# Designing a minibinder against type III pantothenate kinase

A binder at this site has to cover nonpolar side chains while accommodating the backbone polar groups and charges among them. Burying a polar group costs it its water, so the chemical problem is to fit the surface and supply replacement partners at once. The target is type III pantothenate kinase from Clostridiales Family XVII Incertae Sedis, and the binder is a helical protein of 64 residues. All structures and outcomes here are model predictions, untested by experiment.

Target sequence: MDGVLAIDIGNTHIKLGLYRQGRWINEWRLSTEIRRTADEYHLTMQGLMREAGITHVERVVLASVVPLLTPIFVRVARHVSGSNPLEITPPGYGLAIDYPAEMLGADRFVNALAAWQLMKRPVVVVDVGTTATVDAVADATFLGGAIAPGPHFLVQALAQGTARLPQVMPAIEAWAIGKTTQQAIQAGVGHGFVGMVRALIEETRSVIGATAPIVMTGGWATRIMPYLNLPVLVEPRLTLEGLRYAEEWHRRHQP

Starting binder: MTEKQRDDYYNVHTELTQLFYKEAIKGNLTEEELKEKAYEIIDKVKDDEIVYRLLERKIDEFFE

The binder's first helix lies across target residues L118, M119 and P231 through V234, while its third helix approaches target E235 and R237. Each mutant is made from, and compared with, the best design so far, called the working design.

1. E61F replaces a third-helix glutamate that packs against target R237 and forms a salt bridge with it, close to the like charge of target E235. With E61F in place, predicted binding falls. The phenylalanine rests against target P236 and R237, and binder Y21 loses contact with target V234. Nonpolar contact apparently does not repay the lost charge pair. E61 stays.

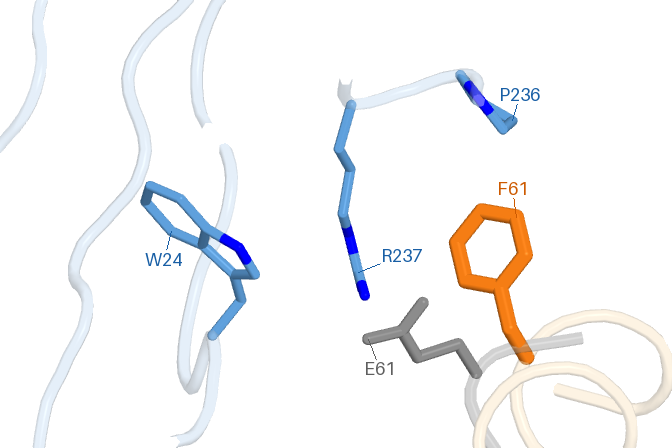
E61F beside target W24, P236 and R237, with the old side chain in gray, the new one in orange and target residues in blue. Only one of the repeated predictions is pictured each time, with dashes for its possible hydrogen bonds; only those that persist from model to model count as bonds in the text.

2. D60E and E64D exchange one acid for another at two positions. Binder D60, in the third helix, has no lasting target contact, and the terminal E64 only grazes target R237. In the model, the pair likely leaves complex formation unaffected. Neither new residue holds on to the target, and both preserve the charge, so little seems to change. Neither is adopted.

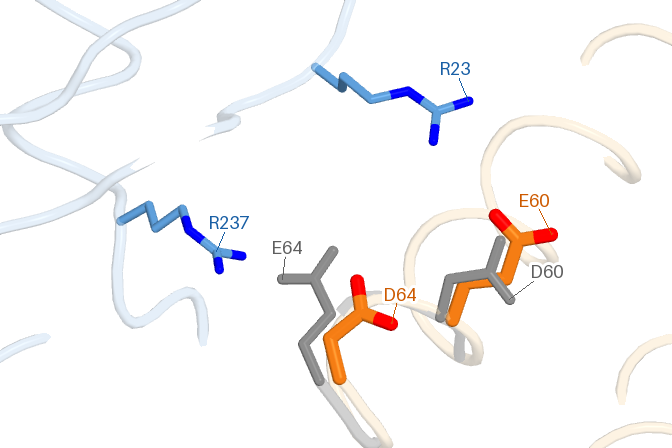
E64D and D60E, with target R23 and R237.

3. T14V alters a first-helix threonine that sits against target P231, V232 and L233. The substitution is predicted to make the binder stickier toward the target. Valine touches the same three residues and has nearly the same shape, with a methyl in place of the hydroxyl. It probably suits this nonpolar patch because it spares the cost of burying a polar group. V14 enters the working design.

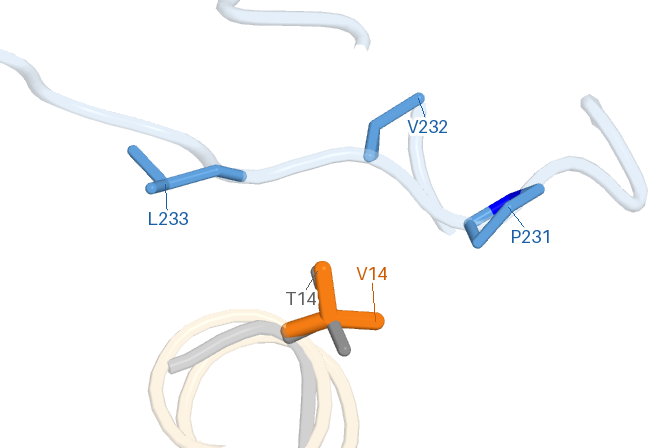
T14V beside target P231, V232 and L233.

4. Y10L and Y21N remove two first-helix tyrosines. Binder Y10 lies against target M119, P213 and L233 and hydrogen-bonds to the backbone of target I214 and P231, while binder Y21 initially contacts target T222 and V234. The predicted result is a large loss of binding. The mutant cannot be placed reliably on the target, so its contacts are unknown, and this pairing cannot apportion the loss between the substitutions. Both tyrosines stay.

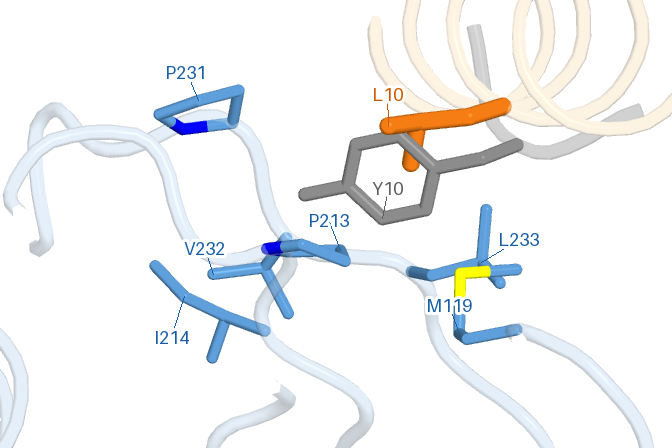
Y10L with target M119, P213, I214, P231, V232 and L233.

5. Q18I changes a first-helix glutamine that brushes target M225, and E61S removes the binder's salt bridge to target R237. With both in place, computed binding falls. I18 still only brushes the methionine, while S61 makes a hydrogen bond to the arginine. A neutral hydroxyl may be a poor substitute for a carboxylate, although Q18I could also contribute. Both are discarded.

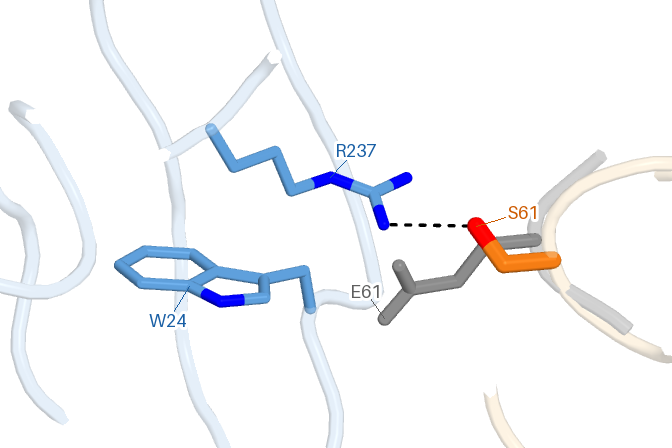
E61S near target W24 and R237.

6. T17N replaces a first-helix threonine that contacts target M225 and V234 and hydrogen-bonds to the V234 backbone. The model indicates that T17N likely favors complex formation. Asparagine keeps both interactions with V234 but no longer packs against M225. The contacts alone do not explain the gain, though the amide may meet the backbone with better geometry. N17 joins V14 in the working design.

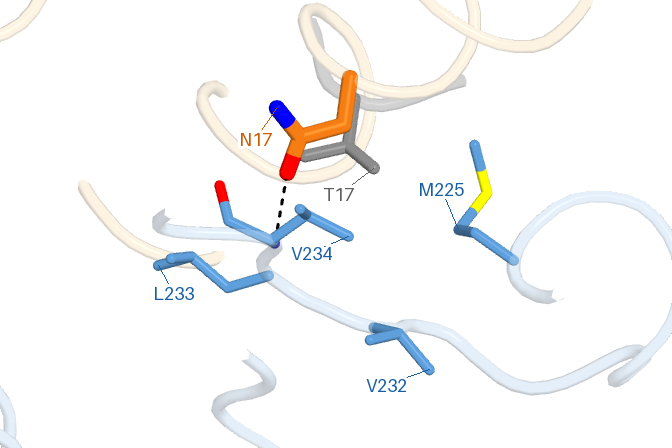
T17N beside target M225, V232, L233 and V234.

7. N28G removes the side chain of a binder loop residue that has no persistent contact with the target. It leaves the binder's predicted grip about the same. Glycine makes no regular contact either, and the loop appears to tolerate its extra flexibility. The working design keeps N28.

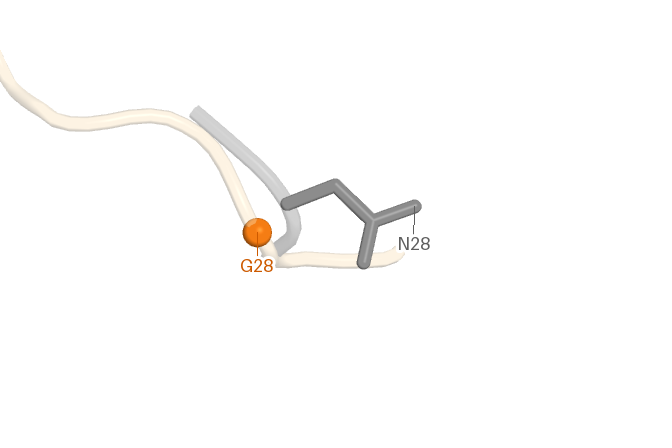
N28G, with no target residue near enough to be drawn.

8. N17M replaces the binder asparagine that touches target V234 and hydrogen-bonds to its backbone. The binding prediction is a large loss. Methionine still touches V234, but the hydrogen bond is gone. Binder H13 now bonds to that backbone, and binder V14 loses contact with target L233. Threonine and asparagine both make the bond from position 17, which suggests that a long nonpolar chain there both removes a useful partner and disturbs its neighbors. N17 stays.

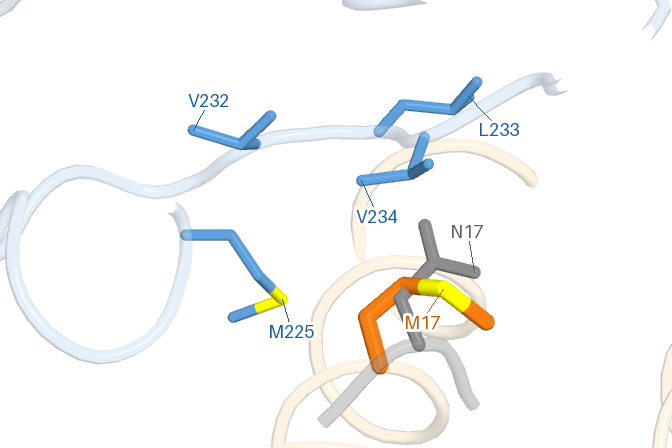
N17M beside target M225, V232, L233 and V234.

9. R57Q changes a third-helix arginine that hydrogen-bonds to the backbone of target G22. With R57Q in place, modelled binding stays roughly level. Glutamine makes only glancing contact with target G22 and R23. The original bond may be worth little, or its loss may be offset by removing a positive charge near target R23. R57 is retained.

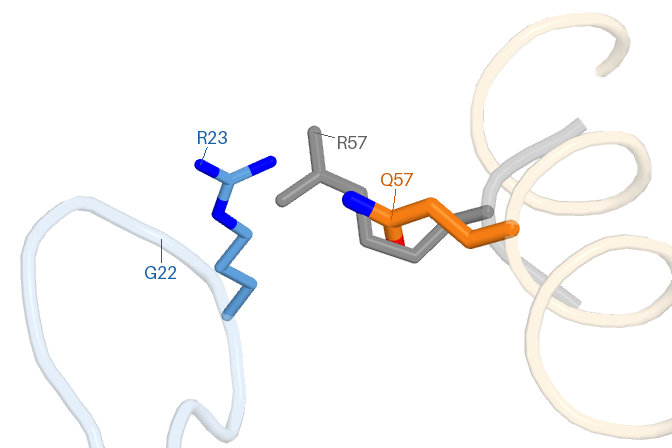
R57Q near target G22 and R23.

10. E64A trims the binder's last residue, which in the working design just grazes target R23. The prediction is that complex formation is likely unaffected. Alanine has no sustained target contact, and so marginal an interaction presumably leaves little to lose. E64 remains.

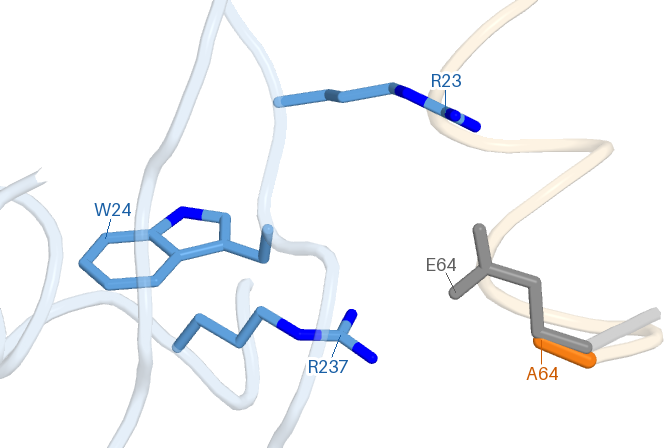
E64A with target R23, W24 and R237.

11. N11K puts a positive charge on the first helix, replacing an asparagine that does not consistently reach the target. It renders the binder neither more nor less sticky in the model. The lysine finds no target partner either, which probably explains the indifference. It is not carried forward.

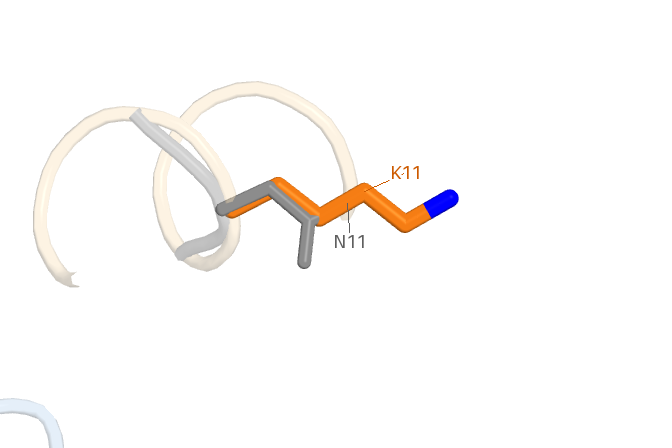
N11K, with no target residue within drawing range.

12. E61D shortens by one methylene the binder acid that pairs with target R237 near target E235. The computed verdict on binding is essentially no change. Aspartate keeps the salt bridge and is no longer close to E235. Compared with phenylalanine and serine, this suggests that charge matters more here than exact length. The working design keeps E61.

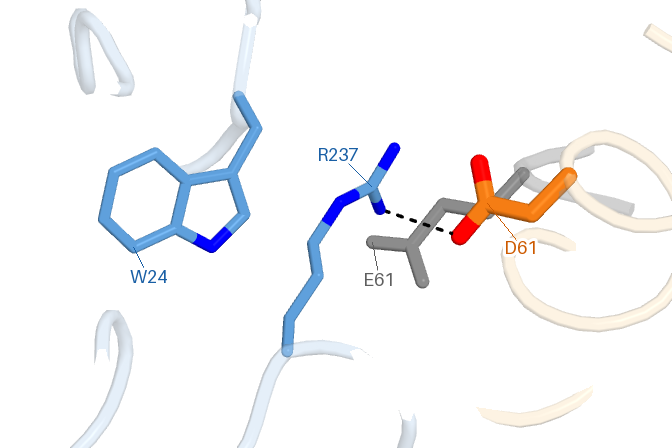
E61D near target W24 and R237.

13. I25K and G27K add two lysines at the end of the first helix. Binder I25 touched target P226 in the starting design, but neither it nor G27 has a stable contact in the working design. With both substitutions in place, predicted binding rises. K25 forms a salt bridge with target E173, while K27 finds no target partner. The new charge pair is a plausible cause, but neither lysine is examined alone. Both are carried forward.

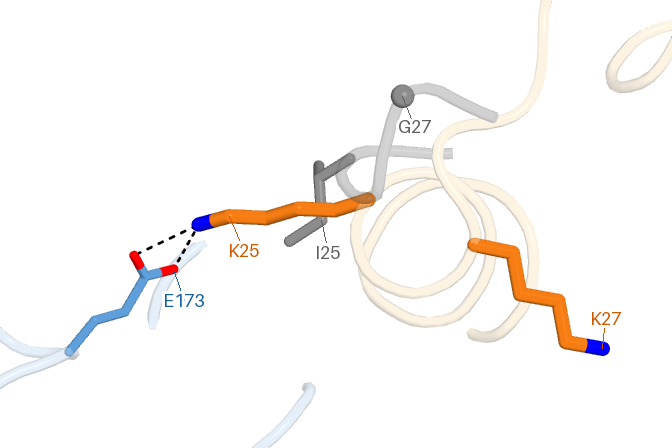
I25K and G27K, with target E173.

14. E61L puts an aliphatic side chain in place of the binder glutamate that packs against and pairs with target R237. E61L likely disfavors complex formation, according to the model. Leucine keeps the packing but cannot form the salt bridge. A second bridge to R237, which binder E64 makes in the working design, also disappears. Every mutant lacking an acid at position 61 has fared worse, supporting a role for the charge. E61 stays.

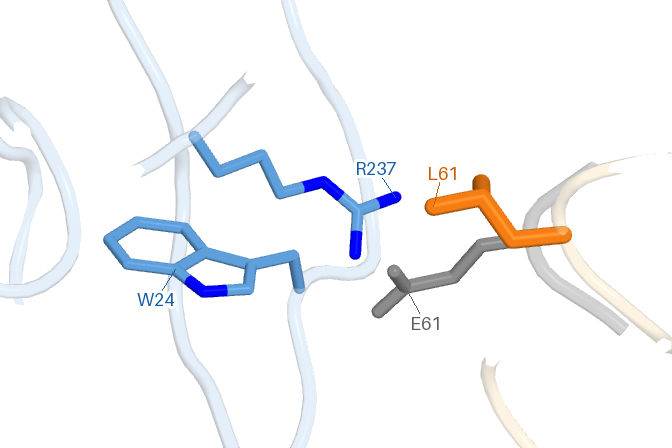
E61L near target W24 and R237.

15. Y10L, made alone, replaces the binder tyrosine that contacts target M119, P213 and L233 and bonds to the backbone of target I214 and P231. It is predicted to make the binder far less sticky toward the target. Leucine keeps all three packing partners but loses both hydrogen bonds. Elsewhere, binder V14 loses contact with target V232, binder Y9 gains a hydrogen bond to target E235, and binder E61 is no longer close to that acid. The tyrosine hydroxyl thus appears central, and Y10L alone could account for much of the loss in mutant 4. Y10 stays.

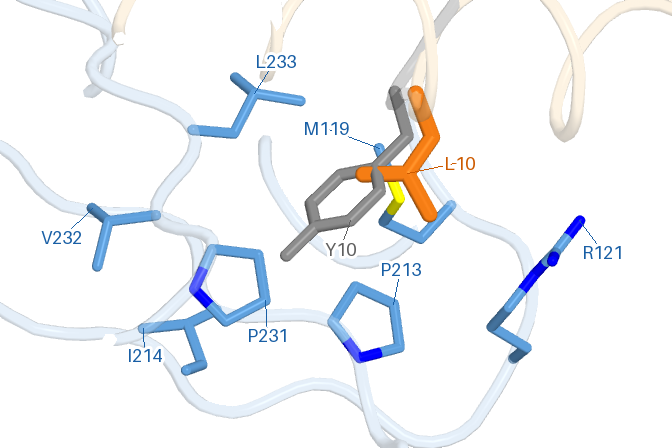
Y10L with target M119, R121, P213, I214, P231, V232 and L233.

The best design overall is mutant 13, which carries T14V, T17N, I25K and G27K. Its interface is modelled with confidence, and it is predicted to bind far better than the starting binder.

Final binder: MTEKQRDDYYNVHVELNQLFYKEAKKKNLTEEELKEKAYEIIDKVKDDEIVYRLLERKIDEFFE

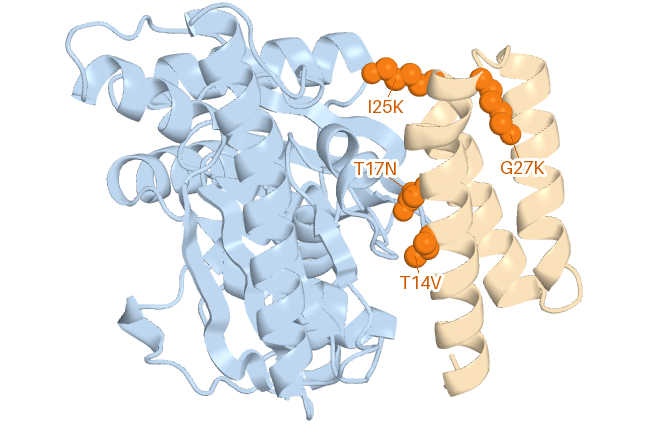
The final complex, with the target in pale blue, the binder in pale orange and side chains that differ from the start as orange spheres.

For this target, the predictions favor a helix that combines nonpolar packing with hydrogen bonds to the target backbone. Binder position 10 calls for tyrosine, which supplies both. Position 14 prefers valine to threonine against target P231 through L233, and position 17 prefers a small polar side chain, asparagine being the best tried, to bond with target V234. At the edges, the predictions favor either acid at position 61 facing target R237 and, less certainly, lysine at 25 facing target E173, introduced together with K27.

The binder's R6, D7, Y9, H13, K22 and K58 also contact the target but are never varied, and Y21 is never varied alone. The substitutions tried at binder positions 11, 28, 57, 60 and 64 make little predicted difference. The changes to avoid are those that trade a backbone hydrogen bond at 10 or 17, or the salt bridge at 61, for nonpolar contact alone.